# Fitting a nanobody to 8-oxo-dGTP diphosphatase

An aspartate on a target helix stands out at this site, meeting both an arginine and aromatic side chains of the starting nanobody. The target is 8-oxo-dGTP diphosphatase from the Parcubacteria group. All structures and binding effects described here are computed, and none is measured.

Target sequence: MKIIYCADIIAHWNGLPNAFVVVERLGSVKGLAFPGGKQEDGELLSATAVRELAEETGLAFAPLGVLGTYAVDGRDPRGHYISTTFIGNASGTIRNEAGKTCTVILSKDLIIARKDEFVFDHFKMFTDYLARGGFHGSHQEGPQAAGLV

Starting nanobody: QVQLQESGGGLVQPGGSLRLSCAASGFTISNYLMGWFRQAPGKEREFVAASNQSRGTTNYADSVKGRFTISTDNAKNTVYLQMNSLNSGDTAVYYCAAFDLNRPGNPGYPDQTYWGQGTQVTVSS

Predicted structure:
Amino acid sequence: MKIIYCADIIAHWNGLPNAFVVVERLGSVKGLAFPGGKQEDGELLSATAVRELAEETGLAFAPLGVLGTYAVDGRDPRGHYISTTFIGNASGTIRNEAGKTCTVILSKDLIIARKDEFVFDHFKMFTDYLARGGFHGSHQEGPQAAGLV
Amino acid sequence: QVQLQESGGGLVQPGGSLRLSCAASGFTISNYLMGWFRQAPGKEREFVAASNQSRGTTNYADSVKGRFTISTDNAKNTVYLQMNSLNSGDTAVYYCAAFDLNRPGNPGYPDQTYWGQGTQVTVSS
């Protein structure tokens, strides 16, 4: 069975601490998910994250770190996918990928209240992010870094 | 004008039950995702339960699953939280919340959220 490497993104929208970029998937695995996609040949996973966020949402991604790797069997019903999940900030004007995704900006509380709409293991990714320290763990978002995130 | 008013809190012994009510005005609850959250002293607000009538779904925090039940009465425009088998960990101020999902097609704008003032639940041992 072939392993497929992908990147997923937990991004704050325009640096706002209570605004997260989420997509509604309209294709093969329907539901809410964090943006992401398959690594291309010769591509670093960090470049995958930047490219996939731009393709799905039109937003520019500024990575601040890696949350972790998600490799549990059955996490993706389509096959053997291993994800590296990036954390950072997304900026710019939303431009959805026509017919495939619809971008929504959700608060923390709304993500939690809609947890059963999330596909794959993406809600677990979000709870792991919150357990790590969530917004207050983003010290780089201070006044000196406001333009970077 | 949108208002959410919680009631039904109080002092209860461990193992006891309470029913919280949240009367909504200024909007129709069936068009919103309705939820209950709670905040204990010195802790962050945490999710308890949610009802999405348009999807026909309910969700619960793991810590309350099987003990708490969220329900709605559209005629009274009221959301309930039935709390059974209460323990000291359930002591908190309980807040009703409404999330306006009719605005999901407004990119770059977080969903409109309304909060009640809260009702205290105290489980004394």

Numbering runs sequentially along each chain, not by an antibody scheme. At the start, target Asp109 forms a salt bridge with binder Arg45 and touches binder Phe37, Phe99 and Trp115. Among the nanobody's binding loops, CDR1 meets target Arg114, CDR2 follows the stretch from Ala113 to Glu117, and CDR3 reaches Leu110 and Ile94.

Every mutation is in the binder. Each mutant is built from and compared with the template, the best design so far.

## CDR3 and CDR2 on either side of the site

Problem: In p.Pro110Ile, isoleucine replaces a CDR3 proline that grazes target Ile105. Is a colleague right to expect poorer binding?

Solution: No, predicted binding is comparable, and the template stays. The isoleucine rests against target Ala19 and Ile105, while binder Trp115 loses target Asp109, so gain and loss may cancel.

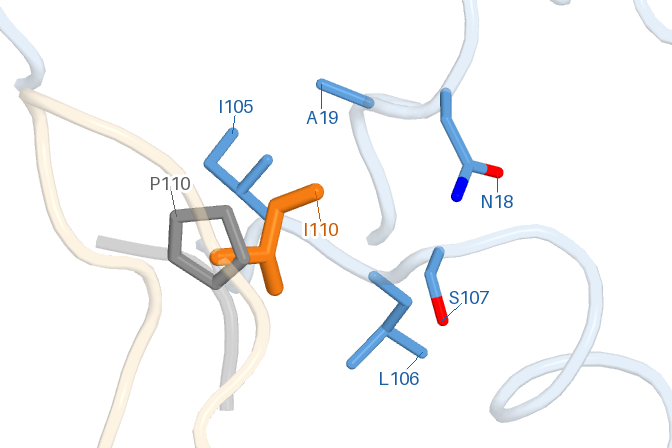
Mutation p.Pro110Ile, with the old side chain gray, the new one orange and target residues, including Ala19 and Ile105, blue. The close-ups each come from a single predicted structure, whose polar contacts are dashed; the text follows the consensus of the predictions, so the two can differ.

Problem: In CDR2, p.Asn59Ser shortens an asparagine that hydrogen-bonds to the backbone of target Ala113 and touches Lys115 and Asp116. Is this mutant predicted to be the better binder?

Solution: Yes, it is predicted better and becomes the template. Ser59 hydrogen-bonds to target Asp116, binder Phe47 reaches target Lys115, and binder Asn52 bonds to target Glu117. The smaller side chain may let its neighbours settle closer.

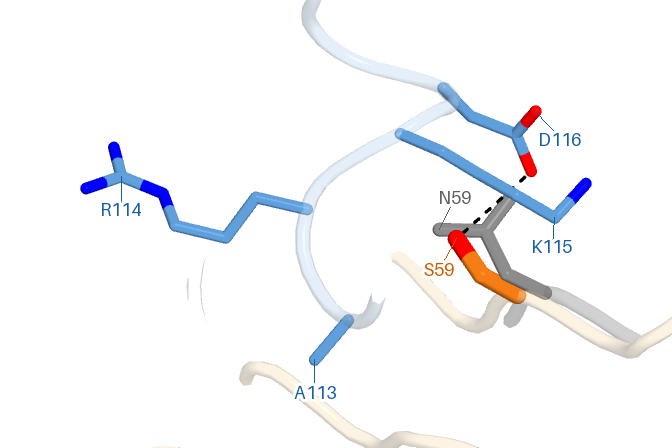
Mutation p.Asn59Ser beside target Ala113, Lys115 and Asp116.

Problem: Gly105 in CDR3 skims target Ile94, Val104 and Ile105. Should we expect p.Gly105Thr to leave binding intact or change it?

Solution: Expect it intact, with the template unchanged. Threonine leans on target Ile94, but binder Asp111 loses target Leu110, perhaps offsetting the gain.

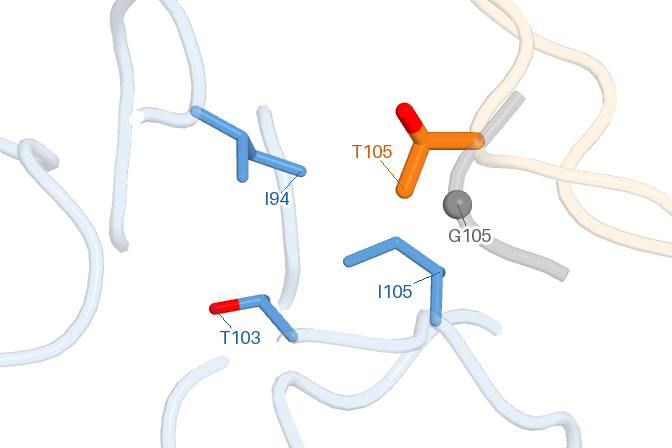
Mutation p.Gly105Thr near target Ile94, Thr103 and Ile105.

Problem: Thr113 in CDR3 has no lasting target contact. What verdict would you give p.Thr113Glu?

Solution: Favourable; predicted binding goes up, and the mutation is kept. Binder Glu113 hydrogen-bonds to target Ser107, taking over from binder Asp111. Its long side chain may present a carboxylate to that serine more comfortably.

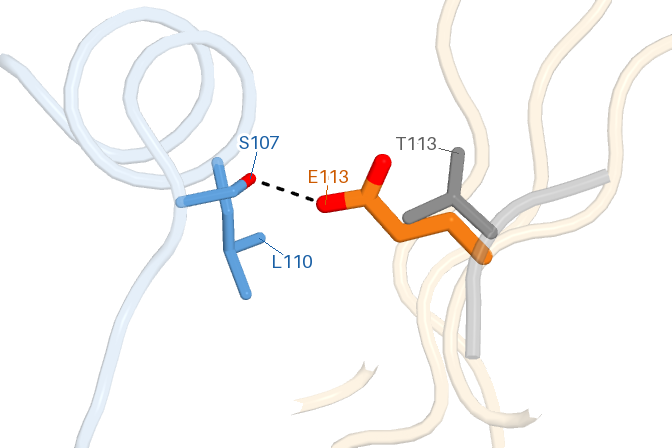
Mutation p.Thr113Glu with target Ser107 and Leu110.

## Around target Ala113 and the neighbouring strands

Problem: Ala50 in CDR2 sits against target Ala113. Does p.Ala50Val help, hurt or make no difference?

Solution: It hurts predicted binding and is dropped. Valine still touches target Ala113, while binder Arg55 loses both a salt bridge to target Glu24 and a like-charge approach to Arg114. The extra bulk may shift CDR2 at a snug spot.

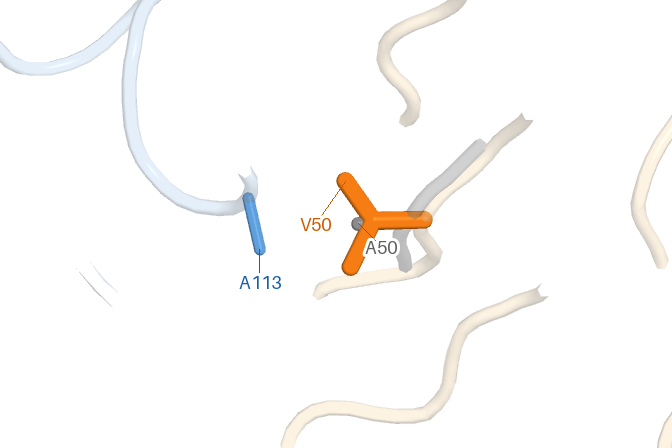
Mutation p.Ala50Val opposite target Ala113.

Problem: A mutant combines p.Ser59Arg, p.Gly105Ser and p.Pro107Leu. In the template, Ser59 bonds to target Asp116, Gly105 grazes target Ile94 and Ile105, and Pro107 lies on target Trp13. What happens to affinity?

Solution: Predicted affinity falls, so the template stays. Arg59 bonds to the backbone of target Ile112 but brings positive charge near Lys115. Ser105 touches target Val104 and bonds to the Ile105 backbone, while Leu107 only brushes target Trp13. Binder Phe47, Ala50 and Asn52 lose contacts, which suggests repulsion or crowding by arginine, although no mutation is isolated.

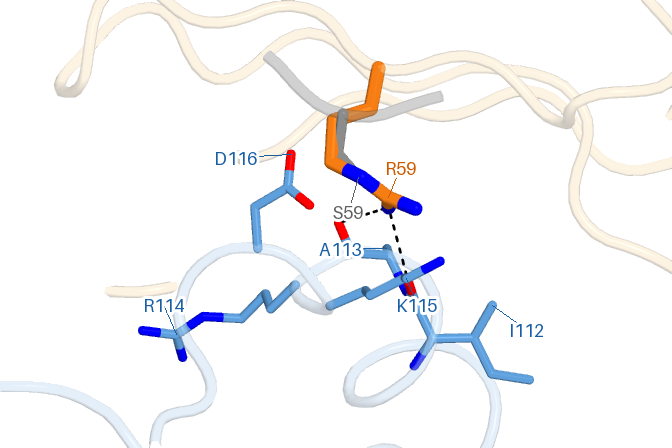
Mutation p.Ser59Arg among target Ile112, Lys115 and Asp116.

Problem: Mutations p.Ile29Leu in CDR1, p.Thr57Ser in CDR2, and p.Pro110Ile and p.Asp111Ser in CDR3 replace residues lacking stable target contacts. Is it true, as a colleague thinks, that this mutant binds more poorly?

Solution: No, it is predicted to bind more strongly, and all four carry forward. Binder Ile110 lies against target Trp13 and Ile105, and Ser111 grazes target Ile105 and Leu110. Binder Leu33 gains target Ala113, and binder Arg103 gains target Val104. Hydrophobic packing plausibly helps, but p.Pro110Ile alone is neutral on the starting design, so any benefit from it seems to depend on other changes.

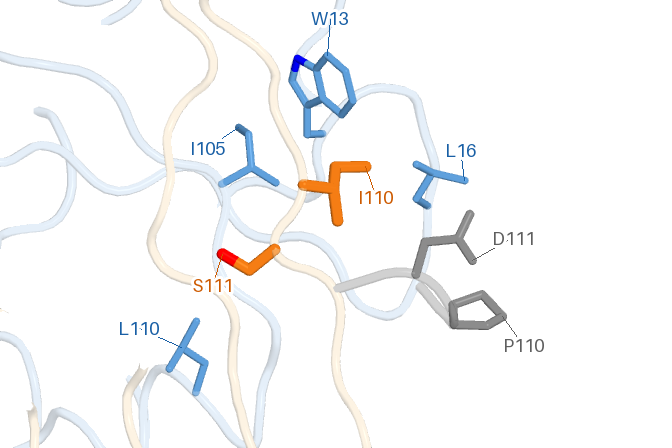
Mutations p.Pro110Ile and p.Asp111Ser near target Trp13, Ile105 and Leu110, with the old binder laid onto the new pose.

## CDR1 and CDR2 along the helical stretch

Problem: A mutant carries p.Leu33Val, p.Ser59Asn and p.Gln112Gly. Leu33 in CDR1 spans target Leu110, Ala113 and Arg114, Ser59 bonds to target Asp116, and Gln112 in CDR3 has no regular partner. Is the mutant predicted to bind better?

Solution: No, it is predicted worse and set aside. Val33 misses target Ala113, Asn59 resumes its original contacts, and binder Leu101 and Arg103 lose their packing. Reversing the favourable serine mutation probably contributes, as may valine's shorter reach.

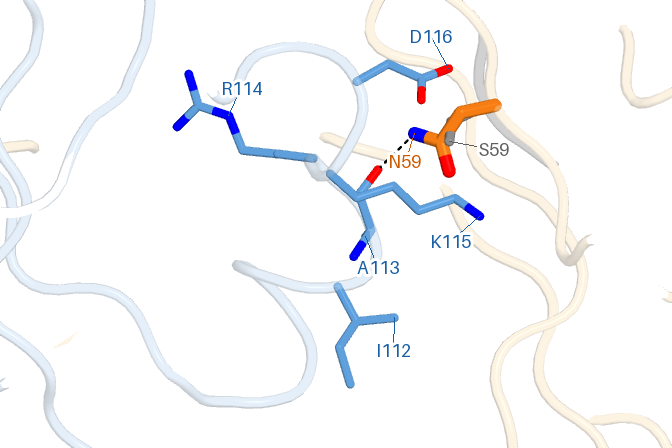
Mutation p.Ser59Asn beside target Ala113, Lys115 and Asp116.

Problem: Consider p.Leu33Ile, p.Asn52Gly and p.Tyr109Asn together. Leu33 covers the same helical patch, Asn52 hydrogen-bonds to target Glu117, and Tyr109 in CDR3 brushes target Ile105. Should binding stay intact or change?

Solution: It is predicted to change greatly for the worse, and the template stays. Ile33 keeps only target Arg114, while Gly52 and Asn109 make no lasting contact. Binder Arg55 loses its salt bridge to target Glu117, and binder Pro107 leaves target Ile94. Releasing the glutamate while thinning the packing could explain the large drop.

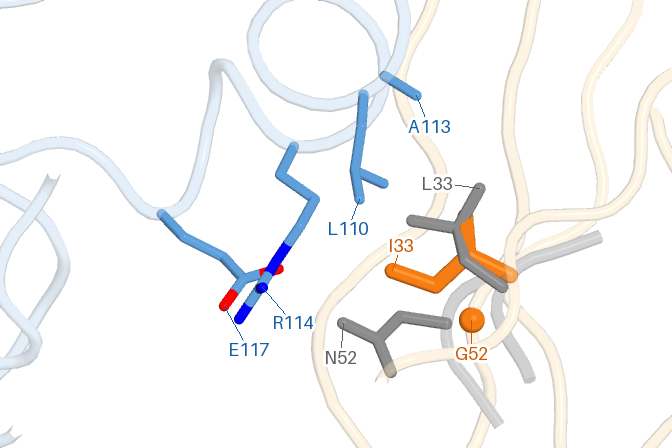
Mutations p.Leu33Ile and p.Asn52Gly with target Leu110, Ala113, Arg114 and Glu117.

Problem: Arg55 in CDR2 lies against target Glu117 and forms a salt bridge with it. What is your verdict on p.Arg55Asn?

Solution: Neutral; predicted binding is flat, and the template keeps arginine. Asn55 hydrogen-bonds to the same glutamate, suggesting that an uncharged donor is enough here.

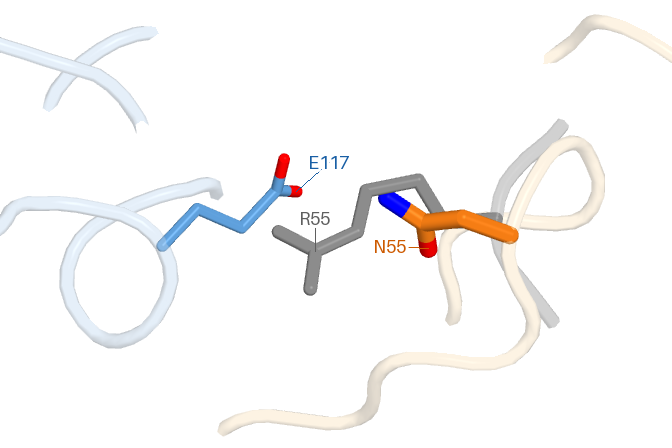
Mutation p.Arg55Asn facing target Glu117.

## CDR3 near target Trp13 and Ile94

Problem: Gly108 in CDR3 lightly touches target Trp13, Ile94 and Ile105. How would you rate p.Gly108Tyr: helpful, harmful or neutral?

Solution: It is predicted neutral and is not adopted. Tyrosine contacts target Trp13 and Thr93 and hydrogen-bonds to the latter. These added contacts leave the flat result unexplained.

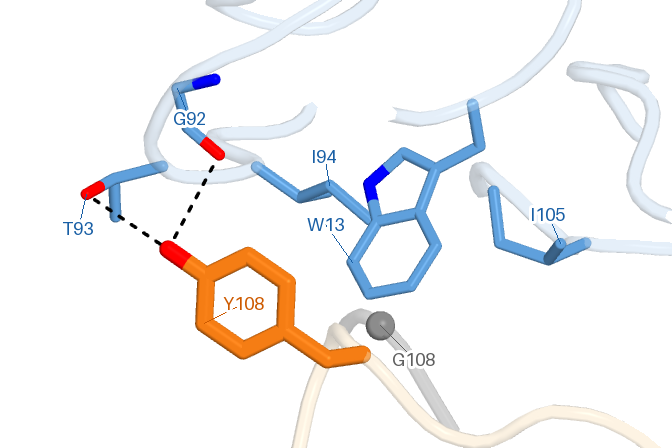
Mutation p.Gly108Tyr near target Trp13, Thr93 and Ile94.

Problem: Binder Pro107 rests on target Ile94. What does p.Pro107Ala do to affinity?

Solution: It leaves computed affinity about the same, and the template stands. Alanine still meets target Ile94, although binder Arg103 loses target Val104. The proline ring appears dispensable for this contact.

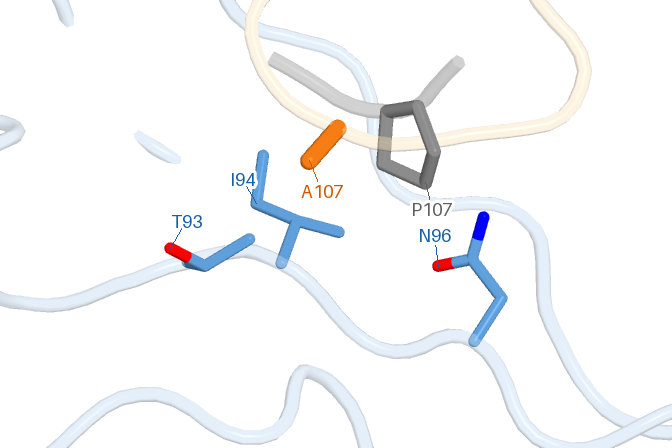
Mutation p.Pro107Ala beside target Thr93, Ile94 and Asn96.

## The target's acidic residues and Leu110

Problem: A mutant joins p.Arg55Tyr, p.Ser59Phe and p.Phe99Thr. Arg55 pairs with target Glu117, Ser59 bonds to target Asp116, and Phe99 covers target Asp109 and Leu110. A colleague expects poorer binding; do you agree?

Solution: Yes, predicted binding is far poorer, and the mutant is dropped. It cannot be placed reliably on the target, so its contacts are unknown. Aromatic rings may suit the acidic pair badly, and threonine offers less packing surface than phenylalanine, but these effects cannot be separated.

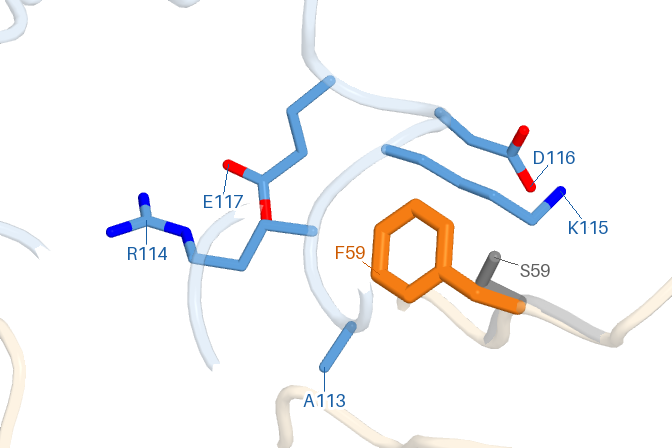
Mutation p.Ser59Phe near target Lys115 and Asp116, with the mutant laid onto the template's pose.

Problem: Here p.Arg55Asn comes with p.Thr58Leu and p.Pro104Arg. Arg55 has its salt bridge to target Glu117, Thr58 grazes target Asp116, and Pro104 in CDR3 has no persistent contact. Is this mutant predicted to be the better binder?

Solution: Yes, it is predicted better and becomes the template. Asn55 bonds to target Glu117, Leu58 only skims target Asp116, and Arg104 finds no stable partner. Binder Ser57 now touches target Glu117, and binder Arg103 bonds to the backbone of target Thr103. Since p.Arg55Asn alone is neutral, one or both companions probably matter, perhaps by reshaping the loops.

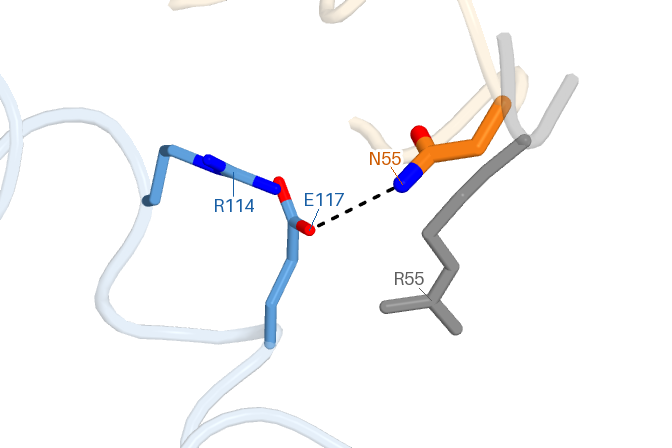
Mutation p.Arg55Asn with target Arg114 and Glu117.

Problem: Take p.Ser59Ile, p.Leu101Phe, p.Gly108Asp and p.Tyr109Arg together. Ser59 bonds to target Asp116, Leu101 sits on target Leu110, Gly108 skims target Trp13, Ile94 and Ile105, and Tyr109 brushes target Ile105. Should we expect binding to hold or change?

Solution: Expect a large change for the worse, so the template stays. No trustworthy bound structure emerges to explain it. Losing the serine hydroxyl or crowding target Leu110 may contribute, as may the new charges.

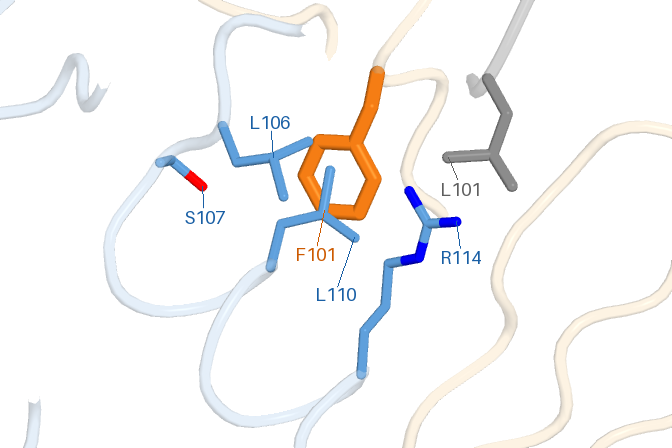
Mutation p.Leu101Phe near target Leu110 and Arg114, with the mutant laid onto the template's pose.

## The whole interface

The best design carries p.Ile29Leu, p.Arg55Asn, p.Thr57Ser, p.Thr58Leu, p.Asn59Ser, p.Pro104Arg, p.Pro110Ile, p.Asp111Ser and p.Thr113Glu. It is predicted to bind far better than the start, with a confidently modelled interface.

Its sequence: QVQLQESGGGLVQPGGSLRLSCAASGFTLSNYLMGWFRQAPGKEREFVAASNQSNGSLSYADSVKGRFTISTDNAKNTVYLQMNSLNSGDTAVYYCAAFDLNRRGNPGYISQEYWGQGTQVTVSS

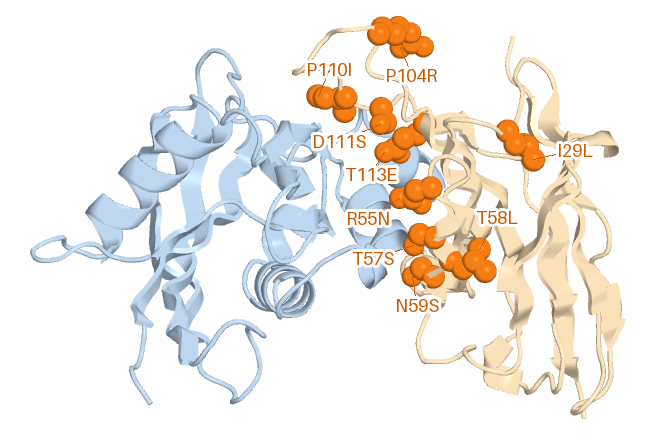
The whole complex, with the target pale blue, the binder pale orange and side chains that differ from the start as orange spheres.

The predictions favour hydrophobic cover for the target's helical stretch from Asp109 to Lys115, supplied by binder Leu33, Phe37, Phe47, Phe99, Leu101 and a small Ala50. The best design also keeps the salt bridge from binder Arg45 to target Asp109 and a backbone hydrogen bond from binder Tyr60 to target Lys115.

At target Asp116 and Glu117, they favour hydrogen-bond donors: serine at binder position 59, asparagine at 52, and asparagine or arginine at 55. In CDR3, they favour Glu113 reaching target Ser107 and, alongside its companion mutations, Ile110 against target Trp13 and Ile105.

They disfavour valine at binder position 50 and side chains larger than serine at 59, though only asparagine is compared there in isolation. Replacing binder Leu33, Asn52, Phe99 or Leu101 also looks risky, on evidence from combined mutants alone. Extra contact from threonine at binder position 105 or tyrosine at 108 brings no predicted gain.